Tuning a minibinder against a GINS family protein

The target is a DNA replication complex GINS family protein from unclassified Nitrososphaerota, possibly a single domain of it: MAEAARISSAQKAGRAGYDLEDVKVTFTADISTSVSGTDVSGREGDVLNLPRWVARALEEGGHARVDEPSMEPELKQAISKENGLDDYQLASLDDHFYVRVQAHLERAPQQKREELGSMLNSLVRSRVSKIARLVISSKLSATNAEKLTIEERSLYEQMRASHDEFVAHATGGAA

The starting binder has 74 residues: SAYKKLKKLLKFAKENGIIDEEIKEKAEDLIEFYEDNKNVELFKSWLDKQLKKMIKLLKDFIIIIEKKKKKKKQ

The predicted pose of the binder on its target:
């Protein structure tokens, strides 16, 4: 219960952080409008850096497109890197990797969503297994902590807290 | 600190009717996460970065609204 709520809180905060990132946007029409209090104006073909939540609204309205790398090659690369490492080594994922993948899946055609979803599940299973090993083996190093997404840091903290509590009670060291 | 500054700016924006609901929700999500996790080392650097970004956004938003008020004044 508390673990699920904490991970949900990390996902909400992670999404907020993701939405604050500036992203390059190309206008597909002349526009002068207000998005969430932000005035946006320009001509077809103009390129601006806008906060992602503004860019999303413009793209959904058909006024612009977001210029960013495709998530599919990045997901494939992440899986390949992860599979090439041993059970105690994690590949590095940026803080908002899962948020970016989910945002991509929300907009993908059904066939792509199923294909990419299966790939994402594989990556998550592999990484969760490695995180669990870190929880029970030793203290998490700063280097390894930087390889985790925000959601994974929350997972690690909750698992470690549960692990330490159990061990303390089982050994009679609970103070 | 970035946390205290953000709370102050959010309060100001709310009291003056300057804030969009989506921006308000995102700021509140970050503030809640900070309050629940401020003693967790794993989140300190990330939180500091996000709080500072939200502060910049709110400051920029307030400036835009104040310019609009001056333009509409006769």
């Amino acid at each position: 219960m508390a673990e699920a709520a904490r991970i949900s809180s990390a996902q909400k905060a992670g999404r907020a952080g993701y939405d604050l990132e500036d992203v390059k946007v190309t206008f597909t029409a002349d526009i002068s409008t207000s998005v969430s209090g932000t005035d946006v104006s320009g001509r077809e073909g103009d390129v601006l850096n806008l906060p992602r939540w503004v860019a999303r609204a413009l793209e959904e309205g058909g006024h612009a497109r977001v210029d960013e790398p495709s998530m599919e090659p990045e997901l494939k690369q992440a899986i390949s890197k992860e599979n090439g490492l041993d059970d105690y080594q994690l590949a590095s994922l940026d803080d908002h990797f899962y948020v970016r993948v989910q945002a991509h899946l929300e907009r993908a055609p059904q066939q792509k969503r199923e294909e990419l979803g299966s790939m994402l599940n594989s990556l998550v299973r592999s990484r969760v297994s490695k995180i669990a090993r870190l929880v029970i083996s030793s203290k998490l190093s700063a280097t390894n902590a930087e390889k985790l997404t925000i959601e994974e840091r929350s997972l690690y903290e909750q698992m470690r807290a549960s692990h330490d509590e159990f061990v303390a009670h089982a050994t009679g060291g609970a103070a | 600190s970035a946390y205290k500054k953000l709370k102050k700016l959010l309060k100001f924006a709310k009291e003056n009717g300057i804030i969009d609901e989506e921006i308000k929700e995102k700021a509140e999500d970050l503030i809640e996460f900070y309050e629940d996790n401020k003693n967790v080392e794993l989140f300190k650097s990330w939180l500091d970065k996000q709080l500072k970004k939200m502060i910049k956004l709110l400051k920029d938003f307030i400036i835009i609204i104040e310019k609009k008020k001056k333009k509409k004044k006769q």

The site includes the target's helical stretch from R6 to L20, a second helical patch around I150 to E157, and nearby W53, S36 to D39, D95 and H96. The binder meets it with its second and third helices and adjoining loops. All complexes here are models, and all outcomes are predicted from them rather than measured. Each variant is built on and compared with the baseline, the best design so far.

The first swap is W46H. In the binder's third helix, W46 rests against target A13, G14, D95 and I150 and hydrogen-bonds to H96. The variant underperforms badly in silico, and no reliable complex emerges. Histidine is probably too small and polar to fill this space.

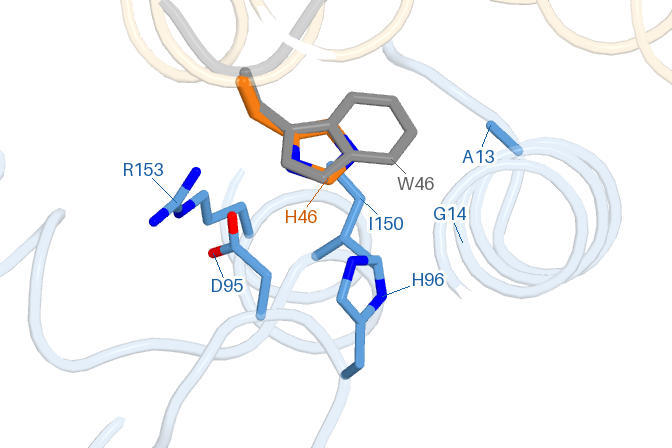
W46H near target A13, D95, H96 and I150, with the old side chain gray, the new one orange and target residues blue. Here and below, any dashes link polar atoms that lie close in one sampled model; some don't hold up in repeat predictions, and the text doesn't count them.

F61G removes a ring farther along that helix, where it lies against target G37. The variant performs on a par with the baseline and is not kept. Glycine only grazes G37 and binder K68 loses its salt bridge to D39, but binder I64 settles against T38 and D39, perhaps compensating.

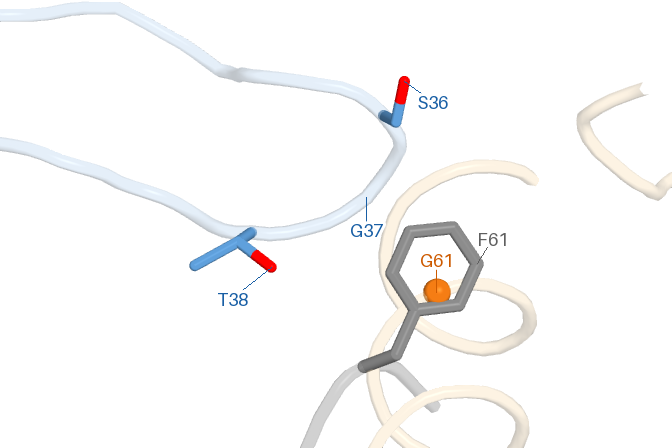
F61G beside target S36, G37 and T38.

Q50R lengthens a third-helix side chain that touches target G17. It underperforms in silico. Arginine keeps that contact and forms a salt bridge with E21, while binder L30 leaves A13. An exposed charge pair may be poor payment for lost packing.

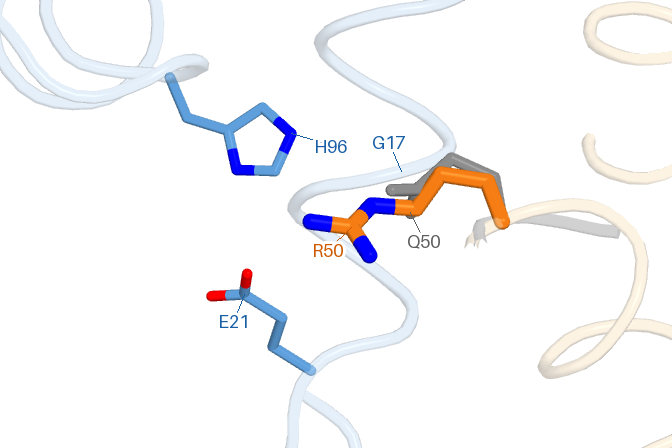
Q50R with target G17, E21 and H96.

Next come K26I, F33L and V40S together. In the second helix, K26 touches target A16 and W53 and pairs with D19, while F33 covers S9, A10 and A13; V40, in a loop, touches E157. The trio underperforms. I26 meets A16 and L20 but gives up the salt bridge, L33 misses S9, and S40 hydrogen-bonds to E157. New polar contacts elsewhere apparently cannot offset the losses, which include packing by binder L30, L42 and M54.

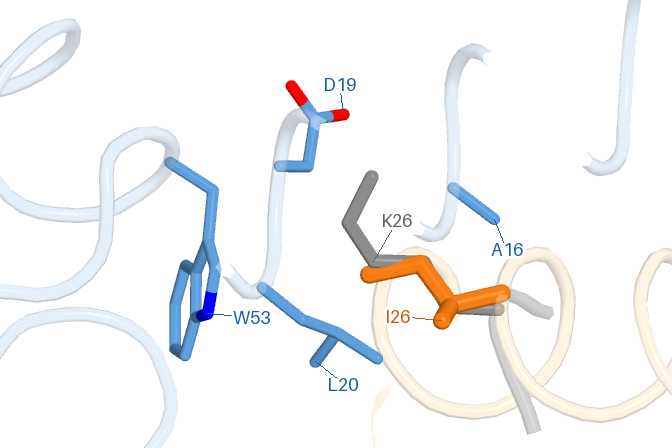
K26I among target A16, D19, L20 and W53.

Another variant combines F33L with F43L and K53M, changing the cover over target S9, A10 and A13 along with third-helix residues that touch R153 and S154 (F43) and L20 (K53). It underperforms by a wide margin, with no trustworthy docking. Shrinking both rings may remove too much surface, though no swap can be blamed individually.

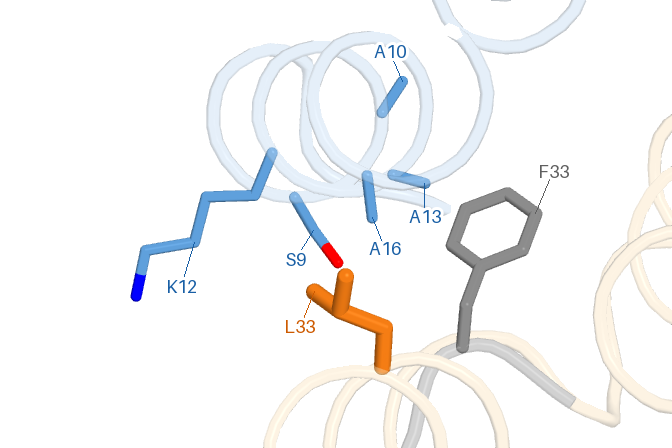
F33L near target S9, A10 and A13.

F33Y adds just a hydroxyl to the ring over target S9, A10 and A13. In silico, it underperforms the baseline. Tyrosine keeps those contacts and binder F43 gains E157, but binder L42 loses a backbone hydrogen bond with R153. The hydroxyl may be awkward to accommodate.

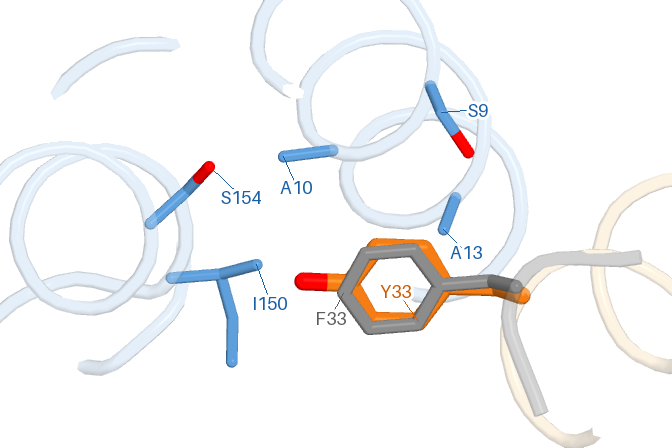
F33Y with target S9, A10, A13, I150 and S154.

M54S shortens a third-helix residue that leans on target L20. This variant underperforms. Serine scarcely reaches the leucine, suggesting that a longer, nonpolar side chain is useful here.

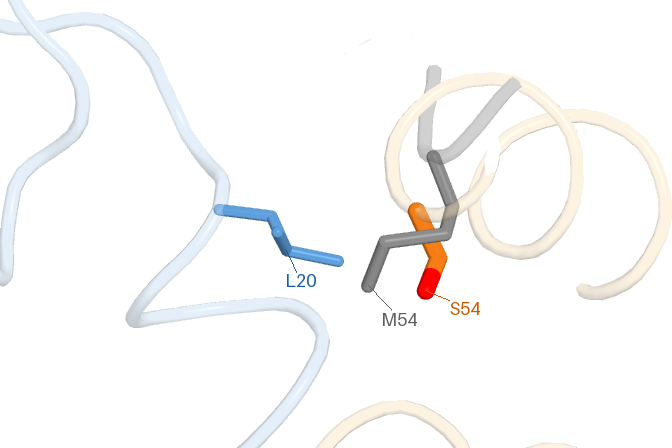
M54S opposite target L20.

W46Y changes the ring that sits among target A13, G14, D95 and I150 and bonds to H96. It outperforms the baseline in silico and replaces it. Tyrosine packs against D95, H96 and I150, keeps the H96 hydrogen bond and adds one to the backbone of A13, while binder F33 now reaches I150. Tyrosine seems to offer the bulk and reach that histidine lacks, plus a well-placed hydroxyl.

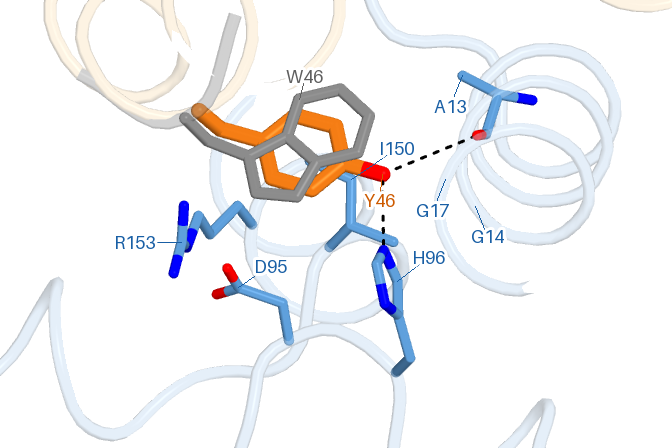
W46Y surrounded by target A13, G14, D95, H96 and I150.

E22D, D36V and Q50N arrive together. In this baseline, second-helix E22 pairs with target R56 but lies near the like-charged D19, D36 has no stable partner, and Q50 brushes G17, L20 and H96. The combination outperforms, and all three swaps carry forward. D22, still near D19, trades R56 for packing and a hydrogen bond with W53; V36 and N50 make only glancing contacts. Binder K26 and M54 also gain W53, and K49 pairs with D95. Closer packing around W53 may explain the gain.

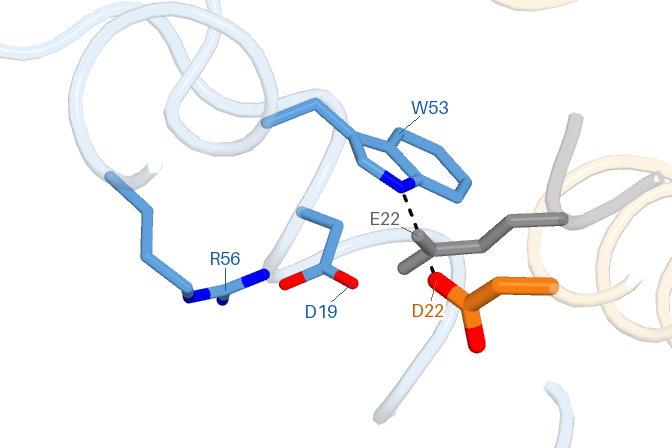
E22D near target D19, W53 and R56.

K26I and F33L return, now with I64K. Binder K26 pairs with target D19 and touches A16 and W53, F33 spans S9, A10, A13 and I150, and I64 touches G37. The result underperforms in silico. K64 forms a salt bridge with D39 and I26 gains L20, but the D19 pairing disappears, L33 retains only A10 and A13, and binder L30 leaves A13. The second helix probably fits less well.

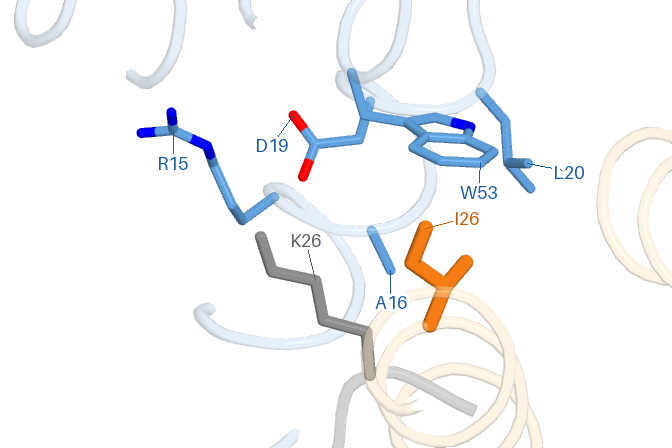
K26I beside target A16, D19, L20 and W53.

D29E, Y46T and L57H alter the binder's contact with target K12, its ring against H96 and I150, and its packing on W53, respectively. This set underperforms severely and yields no dependable binding mode. Threonine's short reach is a plausible cause, but the other swaps may contribute.

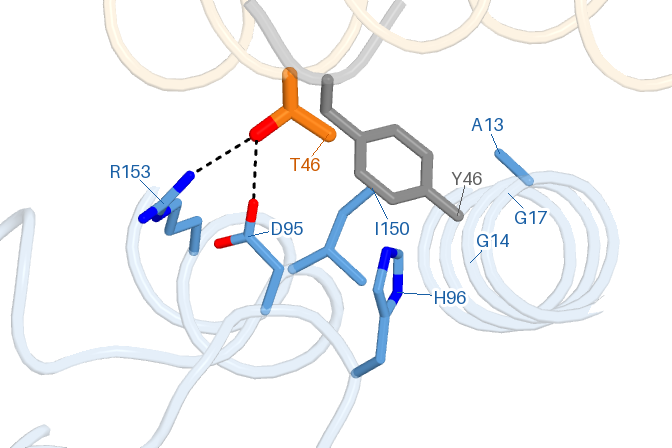
Y46T near target A13, D95, H96 and I150.

The next variant carries D22T, V36F and F43L. Binder D22 bonds to target W53, V36 skims E3 and A5, and F43 lies on I150, R153 and S154. It underperforms the baseline. F36 gains packing on A5, R6 and S9 and a backbone hydrogen bond with R6, but T22 leaves W53 and L43 leaves S154. With binder F33, L42 and M54 also shedding contacts, the losses seem to outweigh the gains.

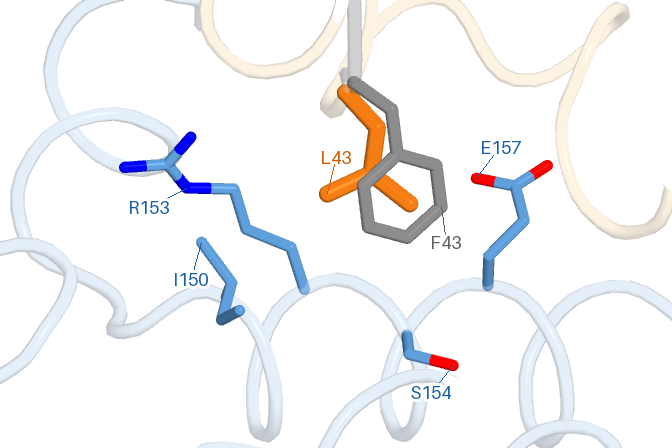
F43L with target I150, R153, S154 and E157.

F33R, L57F and F61M change the binder residues over target S9, A10, A13 and I150, against W53, and beside S36 and G37, in that order. In silico the variant underperforms heavily, and its placement is uncertain. A charge on the alanine-rich patch is a likely liability, though it is not tested alone.

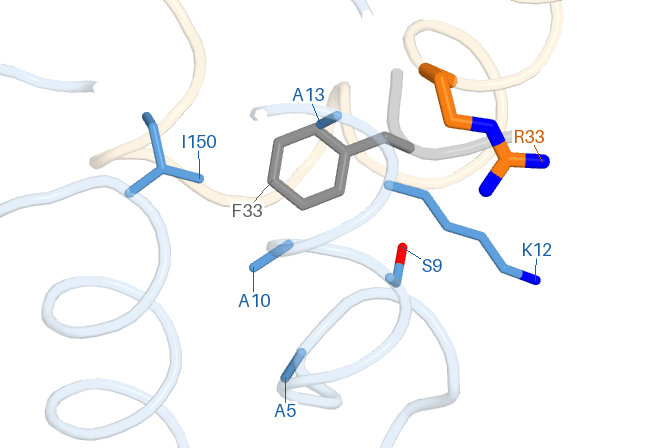
F33R among target S9, A10, K12, A13 and I150.

D29E is tried with F43W and Y46Q. Binder D29 touches target K12, F43 covers I150, R153 and S154, and Y46 bonds to A13 and H96. These swaps underperform sharply, leaving no credible complex. Glutamine can hydrogen-bond but lacks a ring's packing surface, which may matter, as may the added bulk at 43.

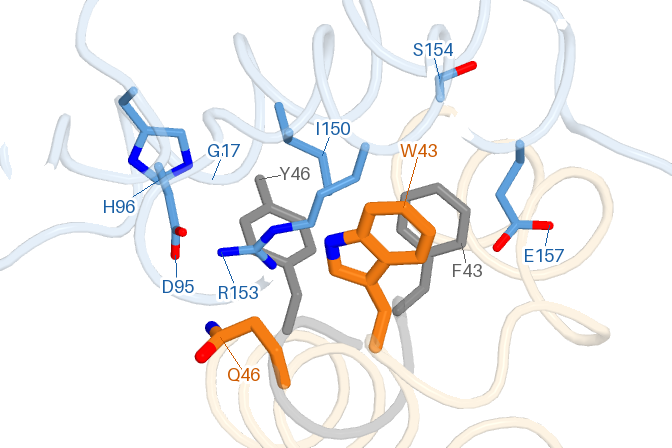
Y46Q and F43W, laid onto the earlier design's pose, near target D95, H96, I150, R153 and S154.

D20S, V40H and F43Q change a loop residue that grazes target S36, another that touches E157, and the ring on I150, R153 and S154. Together they outperform the baseline in silico and are adopted. S20 remains peripheral, H40 hydrogen-bonds to R6 and E157, and Q43 to R153, S154 and the backbone of I150. Binder F33 gains a backbone hydrogen bond with S9, while D22 loses its bond to W53. This polar patch seems to reward hydrogen bonding, although the swaps share the credit.

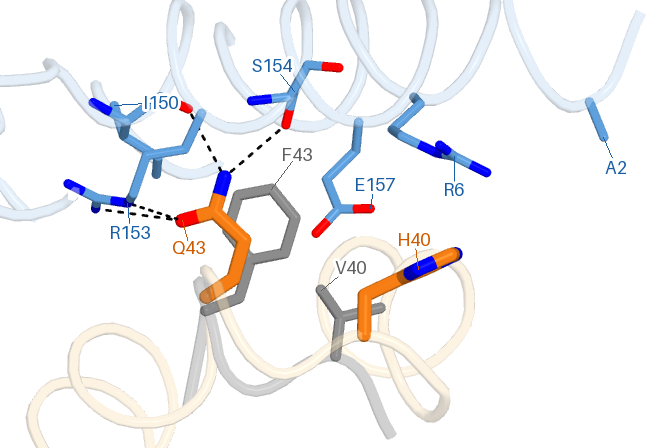
F43Q and V40H with target R6, I150, R153, S154 and E157.

F33Y is tested on this baseline, where the ring covers target S9, A10, A13 and I150. It underperforms by a large margin. Tyrosine keeps the packing and adds a hydrogen bond to S154, while the backbone bond with S9 is lost. The contacts hardly explain so large a drop, but the hydroxyl is again unfavorable.

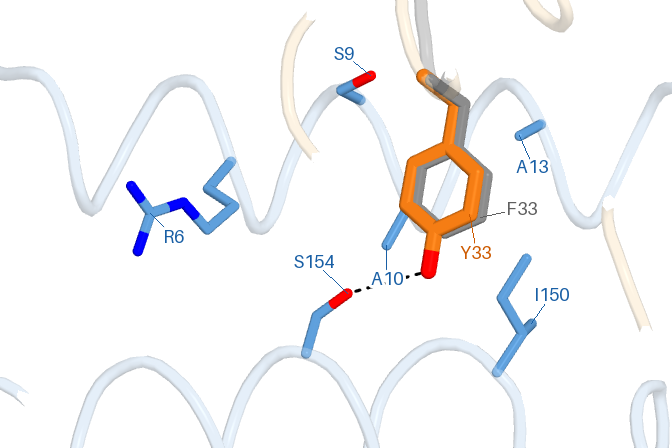
F33Y near target S9, A10, A13, I150 and S154.

The best design overall carries D20S, E22D, D36V, V40H, F43Q, W46Y and Q50N. It far outperforms the start in silico, with a confidently modelled interface: SAYKKLKKLLKFAKENGIISEDIKEKAEDLIEFYEVNKNHELQKSYLDKNLKKMIKLLKDFIIIIEKKKKKKKQ

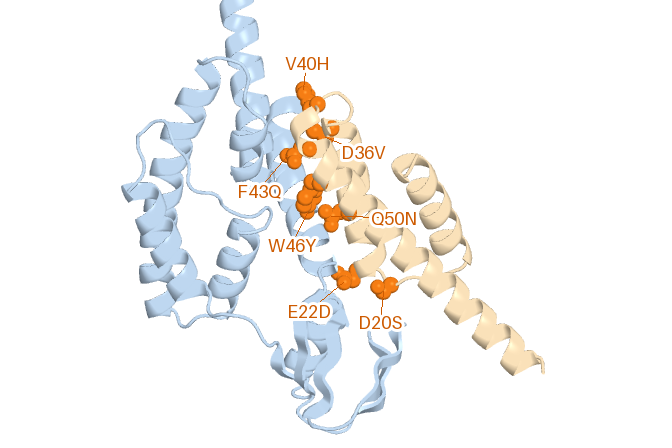
The whole final complex, with the target pale blue, the binder pale orange and side chains that differ from the start as orange spheres.

The predictions favor two aromatic anchors on the binder: phenylalanine at 33, over target S9, A10, A13 and I150, and tyrosine at 46, bonding to H96 and the A13 backbone. Around them, the best model keeps nonpolar L30 on A13 and A16, L42 on L140 and Y156, M54 on L20, and I23 and L57 on W53, with K26 paired to D19. Near target R6, R153, S154 and E157, it uses hydrogen-bonding side chains, H40 and Q43, whose support comes from a combined variant. Binder position 61 appears tolerant.

The predictions disfavor tyrosine at 33, histidine at 46, arginine at 50 and serine at 54. Every combination that removes the ring at 33 or 46, or the lysine at 26, also fares poorly. An added salt bridge or hydrogen bond does not by itself improve predicted binding, so check what packing is lost in making it.